User: What surface does this nanobody cover on its target, a lipocalin-like domain-containing protein from Hymenobacter?

Target: MRNLFTRTVLFALFLATPAALTSCQDPIDCGCTPPPVEPVTSAALTRIATWWLNEASNAGQTTSTDAIKDRYSMQFKPDGTYTQTMLADGTTYAGAWMLMGTDNRILHLTDHKGAAQEYNVDGVNADKLVYRRAGKNNQSDIFSFGATRK

Starting nanobody: QVQLVESGGSLVQPGGSLRLSCAASGRTDSIRLVGWFRQAPGKEREFVAAINWRLGAANYADSAKGRFTLSRDNTKNTVYLQMNSLKPDDTAVYYCAATTKLGFEVGEDSFDYWGQGTQVTVSS

This is the structural model for those sequences.
Amino acid sequence: MRNLFTRTVLFALFLATPAALTSCQDPIDCGCTPPPVEPVTSAALTRIATWWLNEASNAGQTTSTDAIKDRYSMQFKPDGTYTQTMLADGTTYAGAWMLMGTDNRILHLTDHKGAAQEYNVDGVNADKLVYRRAGKNNQSDIFSFGATRK
Amino acid sequence: QVQLVESGGSLVQPGGSLRLSCAASGRTDSIRLVGWFRQAPGKEREFVAAINWRLGAANYADSAKGRFTLSRDNTKNTVYLQMNSLKPDDTAVYYCAATTKLGFEVGEDSFDYWGQGTQVTVSS
């Protein structure tokens, strides 16, 4: 008879059910707080005087900085023009730009010959501009620009 | 202040062509973009095409690419939408719009000035 009451005390210990598994307290390693998504706007695109191509991915192959073939910079001006500058020799190409599509996610470029190129904008902020287009082998061509030349 | 007047809307047969005009007046030197939008019965107004006023560079919605051409007459402050290979799905009221705001964004909310609209009907 006396041993049955000790089981009741052990039963009360097993009813402690903390739900501690529902929260993430470490922002470094779990991504529980996704990075802020800034709006794509003409102001964000033109705020940085020169966008430097710092990384390019083609067919899953990533090149960086001076390893980038035909590396260039971009200037997007408030008057609707852009300048592309080839970094090897300083040759410039000019054209026109517009933002279109849902949430301005399509960057439309018209070159000096009237040819159009469209890119999907992944994002633009004070430090980075990233856009992409369809490439070979069901891979995207991805162009990552920075506010500083790396 | 900018005023816009559309003209050229008509009834046409499928496969036909139409040319819409948008005449701008007032402070036309402040215009950055002119665009065409359309609204079919029971649908939201949608983007068709836009042109950079100074540079003449044009951009098209997917539904317009290859069939519609947007151009500016430099001497008349007038924008033309040439519509070829018209389909019944192109039936709508077509609106000309302009903006003087900073930026080159072709979303409907970017446009400050609107014309009255012109009806295009493509009968089967």

Model: It covers strands spanning target Gly80–Thr81, Ala96–Met100, His108 and Glu118, with adjoining loops and helical Ser42. Numbering is sequential along each chain, rather than by an antibody scheme. All structures and outcomes here are model predictions, untested by experiment.

User: Should the L55Y candidate bind worse than the starting design, our incumbent?

Model: Yes, it is predicted to be worse. Binder Leu55, in CDR2, rests against target Thr81. Tyrosine keeps that contact and adds a hydrogen bond to target Asp79, but perhaps the bond cannot repay the cost of accommodating a ring.

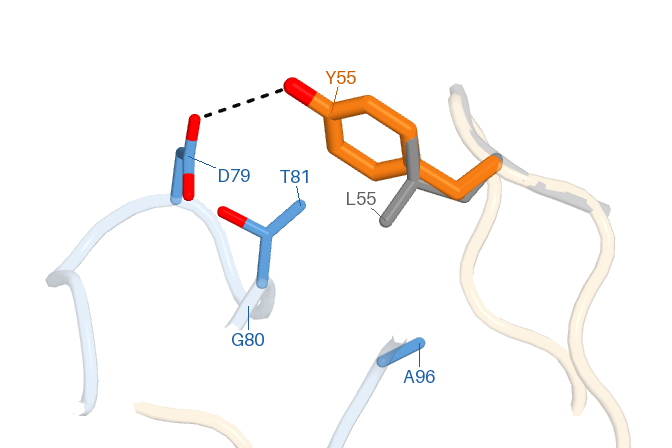
L55Y beside target Asp79, Gly80, Thr81 and Ala96, with the old side chain gray, the new one orange and target residues blue. Only one of the repeated predictions is pictured each time, with dashes for its possible hydrogen bonds; a bond that most other predictions lack is treated as absent in the text.

User: Is L55F/N59Y predicted to improve on the incumbent?

Model: No, it is a large step backward. Binder Phe55 leaves target Thr81 for Gly95 and Ala96. Tyr59, also in CDR2, keeps asparagine's contacts with target Met100 and His108 and adds Met98. Two rings may be too bulky here, though their effects cannot be separated.

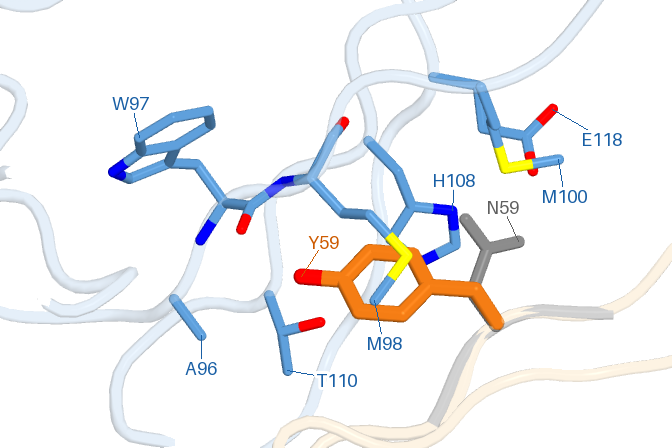
N59Y near target Met98, Met100 and His108.

User: Does L33V/G103R help or harm binding?

Model: It helps in the predictions and becomes the incumbent. Binder Val33, in CDR1, touches target Met98 as leucine does, while CDR3 Arg103, like glycine, only grazes target Ser42. Binder Glu105 gains a hydrogen bond to target Asn104, and binder Val106 reaches Met98. Meanwhile, binder Arg32 and Leu55 lose target Pro78 and Thr81, respectively. CDR3 may settle better, but neither edit can be credited alone.

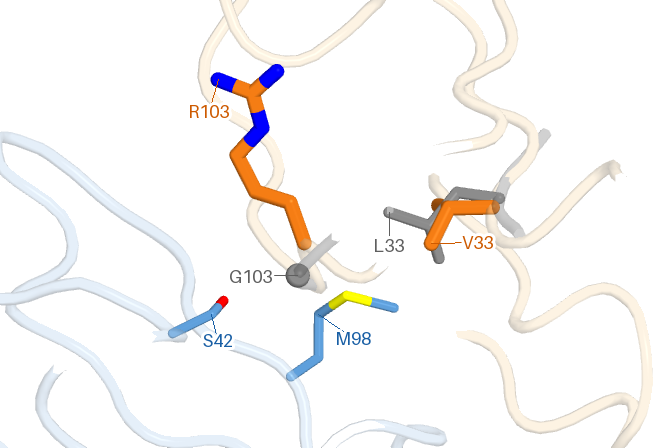
L33V/G103R with target Ser42 and Met98.

User: How does N52H affect recognition of the target?

Model: Predicted recognition improves, and the edit is carried forward. Binder Asn52, in CDR2, only skims target Asp79, Gly80 and Met98. Histidine hydrogen-bonds to the Asp79 backbone and lies against Gly80, while binder Leu55 picks up target Ala96. A compact polar ring seems to suit the backbone that glycine leaves accessible.

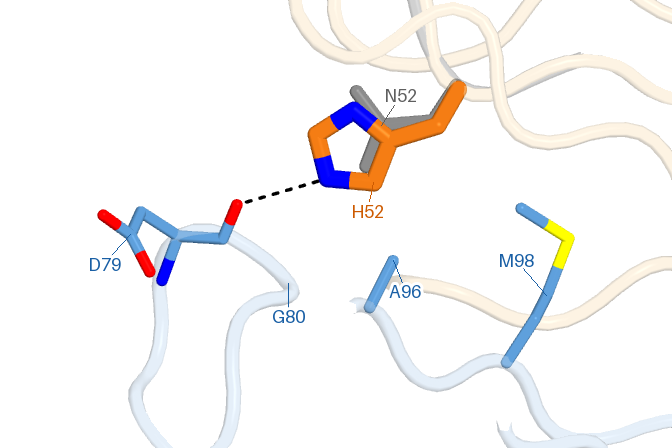
N52H among target Asp79, Gly80, Ala96 and Met98.

User: Should A58P bind worse than the incumbent?

Model: No, it should bind better according to the model, so it joins the incumbent. Binder Ala58 hardly reaches target His108, whereas Pro58 hydrogen-bonds to it through its own backbone. Proline restricts backbone motion and may hold this part of CDR2 in a favorable shape.

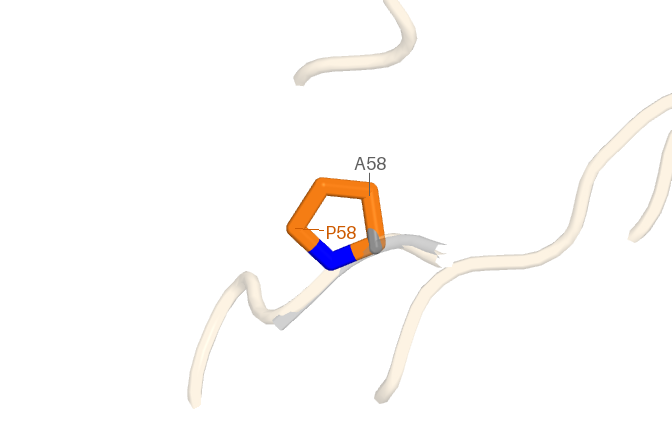
A58P, with the old binder overlaid on the new pose and no target residue near enough to draw.

User: Is L102P/D109E a predicted improvement?

Model: No, it is roughly equal, and the incumbent stays. In the binder's CDR3, proline and leucine at 102 both lean on target Pro78, and neither acid at 109 makes a lasting contact. Binder His52 adds a hydrogen bond to the target Gly80 backbone without evident benefit.

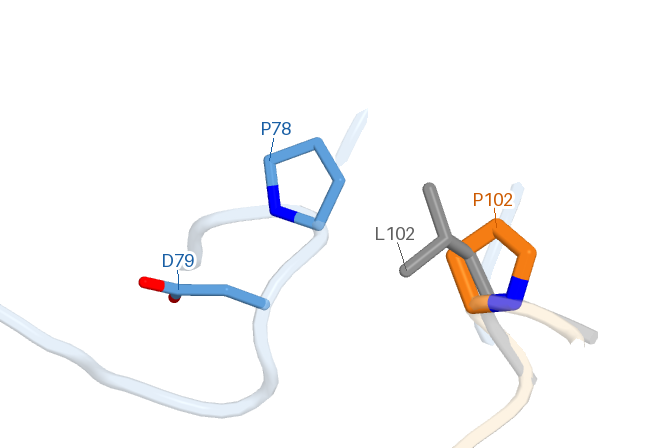
L102P beside target Pro78 and Asp79.

User: Tell me plainly whether L55F/D109S helps or harms.

Model: It harms predicted binding. The incumbent's Leu55 touches target Thr81 and Ala96; phenylalanine trades Thr81 for Gly95. Binder Ser109, like aspartate, has no steady partner. Binder His52 gains contacts with target Gly80 and Ala96, but binder Glu105 loses its hydrogen bond to target Asn104. Every candidate with a ring at 55 has fallen behind, which suggests a poor fit, although the lost charge at 109 could contribute.

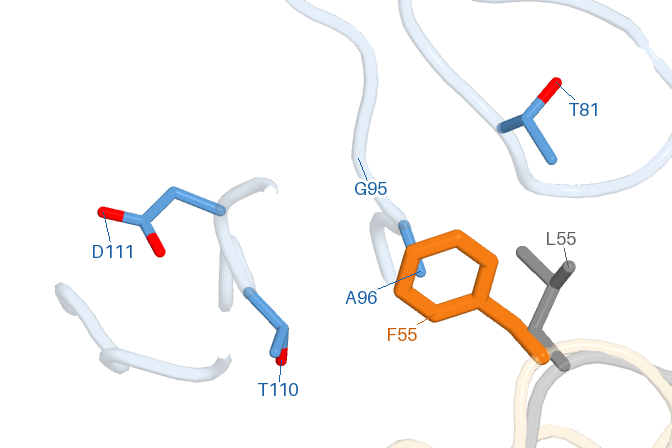
L55F near target Thr81, Gly95 and Ala96.

User: What does D109G/F111R do to recognition?

Model: Recognition suffers greatly in the model, and the nanobody adopts a different pose. Neither CDR3 position holds a steady target contact before or after, so direct contacts do not explain it. A flexible glycine and a charge replacing an aromatic ring might reshape the loop.

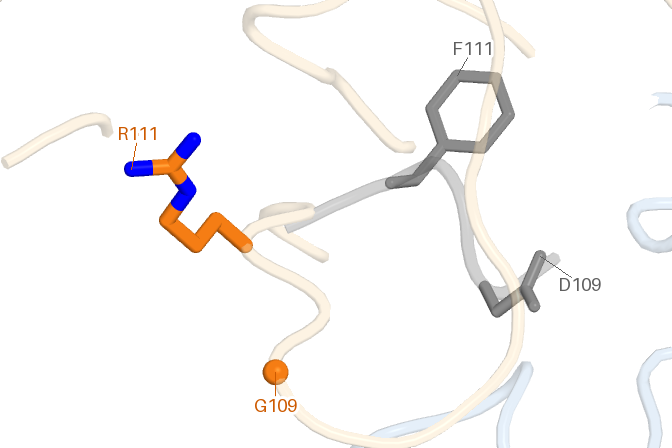
D109G/F111R, with the old binder overlaid on the new pose and no target residue near enough to draw.

User: Should F104Y bind worse than the incumbent?

Model: Yes, the prediction is worse. Binder Phe104, in CDR3, nestles against target Asp79, Gly80, Trp97 and Met98, while its backbone hydrogen-bonds to Ser42 and Leu99. Tyrosine retains all this and adds a hydrogen bond to the Asp79 backbone. Burying its hydroxyl may cost more than that bond returns.

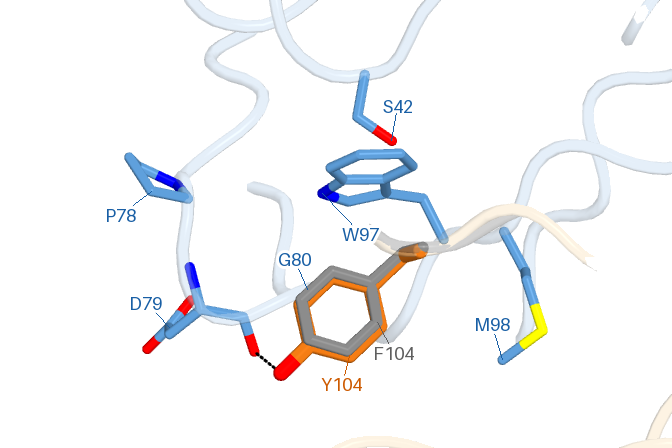
F104Y among target Ser42, Asp79, Gly80, Trp97 and Met98.

User: Is R103Y predicted to be an improvement?

Model: No, it is a major setback. Binder Arg103 only brushes target Ser42. Tyrosine presses against it, and neighboring binder Leu102 loses target Pro78. A rigid ring may displace the loop in a way that glycine and flexible arginine do not.

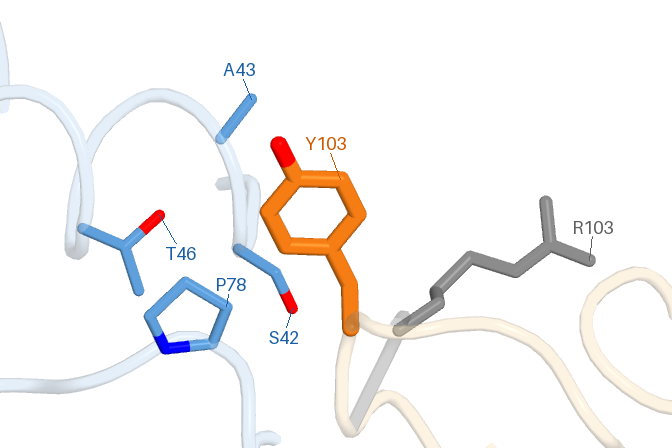
R103Y near target Ser42, Ala43, Thr46 and Pro78.

User: Does F111I help or harm?

Model: It does great harm to predicted binding. Binder Phe111 has no stable target contact, yet with isoleucine the model finds no reliable pose. The ring may support CDR3 from within the nanobody, which would also fit the result for D109G/F111R.

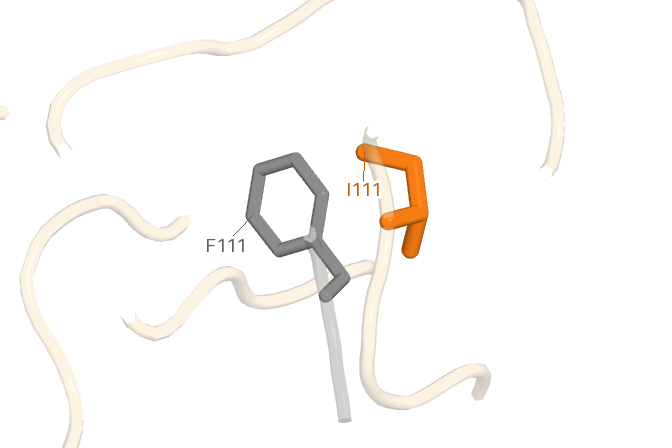
F111I, with no target residue near enough to draw.

User: How does D109E alone affect recognition?

Model: Predicted recognition looks essentially the same, so the incumbent keeps Asp109. Neither side chain engages the target consistently, and the edit preserves the charge while adding just one carbon.

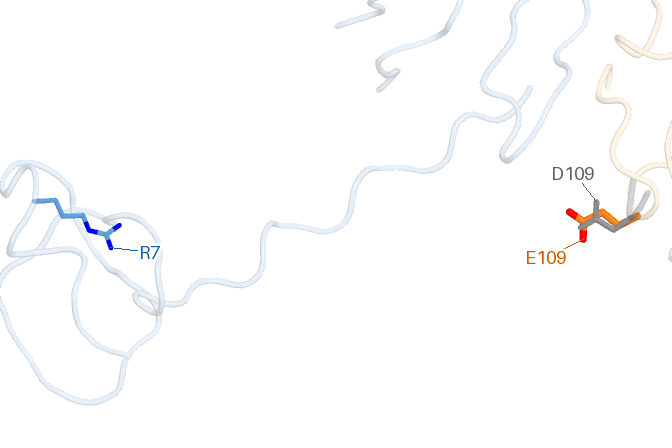
D109E with target Arg7.

User: Should H52Y bind worse than the incumbent?

Model: Yes, far worse by prediction, with no dependable pose. Binder His52 sits on target Gly80 and hydrogen-bonds to the Asp79 backbone. Tyrosine is probably too long for a space that accepts asparagine and histidine.

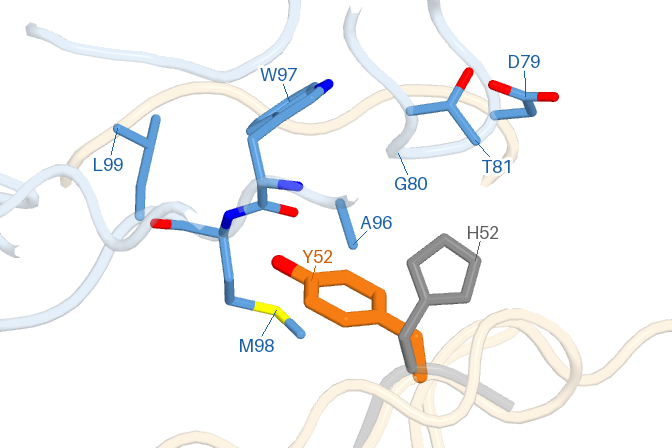
H52Y overlaid on the earlier design's pose, near target Asp79, Gly80 and Met98.

User: Is R54M a predicted improvement?

Model: No, it falls far behind. Binder Arg54, in CDR2, forms a salt bridge with target Asp79 in the incumbent. Methionine is long but uncharged, and its placement on the target is uncertain, suggesting that the charge pair helps anchor the loop.

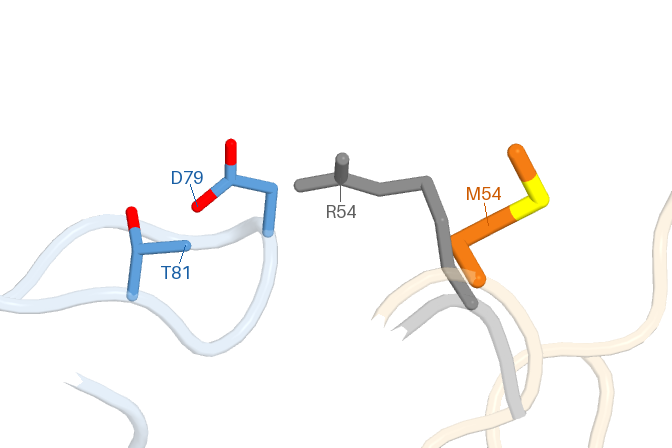
R54M beside target Asp79 and Thr81.

User: Does F104V help or harm?

Model: It severely harms predicted binding. Binder Val104 keeps phenylalanine's backbone hydrogen bonds and still touches target Gly80, Trp97 and Met98, but no longer reaches Asp79. In CDR2, binder Ala57 loses target Thr110, and Pro58 loses its bond to target His108. Valine probably underfills the site, letting the nanobody shift.

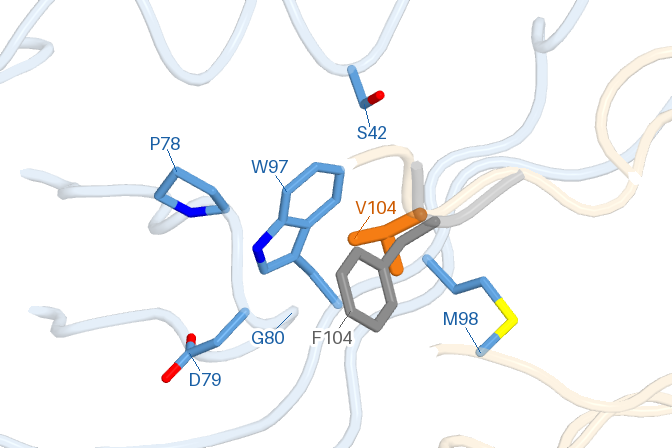
F104V among target Ser42, Asp79, Gly80, Trp97 and Met98.

User: Which design comes out best overall?

Model: The incumbent, carrying L33V/N52H/A58P/G103R. It is predicted to bind far better than the starting design, with a confidently modelled interface.

Its sequence: QVQLVESGGSLVQPGGSLRLSCAASGRTDSIRVVGWFRQAPGKEREFVAAIHWRLGAPNYADSAKGRFTLSRDNTKNTVYLQMNSLKPDDTAVYYCAATTKLRFEVGEDSFDYWGQGTQVTVSS

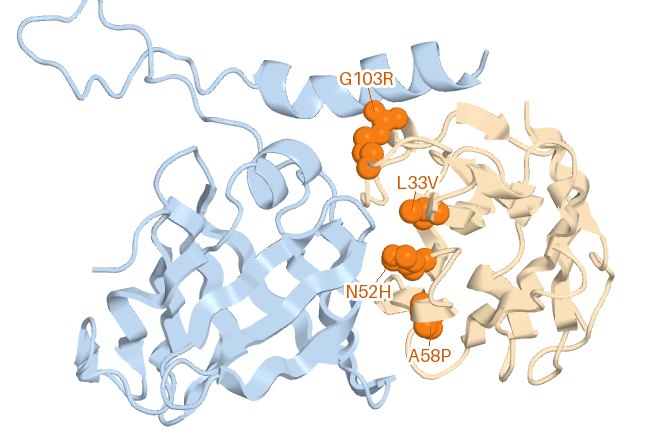
The whole final complex, with the target pale blue, the binder pale orange and side chains that differ from the start as orange spheres.

User: What does this target want from a binder?

Model: The predictions favor a CDR3 held against target Leu99 by backbone hydrogen bonds from binder Phe104 and Val106. Position 104 prefers a large ring without a hydroxyl. Binder Glu105 supplies polar bonds to target Ser42 and Asn104, while the small hydrophobic Val33 and Val106 cover target Met98.

In CDR2, they favor compact, polar His52 against target Asp79 and Gly80, positive Arg54 opposite Asp79, aliphatic Leu55 on Thr81 and Ala96, and rigid Pro58 bonded to His108. Binder Asn59 against target Met100 and His108, and framework Lys65 paired with target Glu118, persist from the start, though neither is probed alone.

Binder position 109 accepts either acid, and 102 appears to tolerate proline. The predictions argue against tyrosine at 52, 55, 103 or 104, shrinking Phe104, neutralizing Arg54, and replacing Phe111 despite its lack of steady target contact. An added hydrogen bond seems worthwhile only when the side chain making it also fits.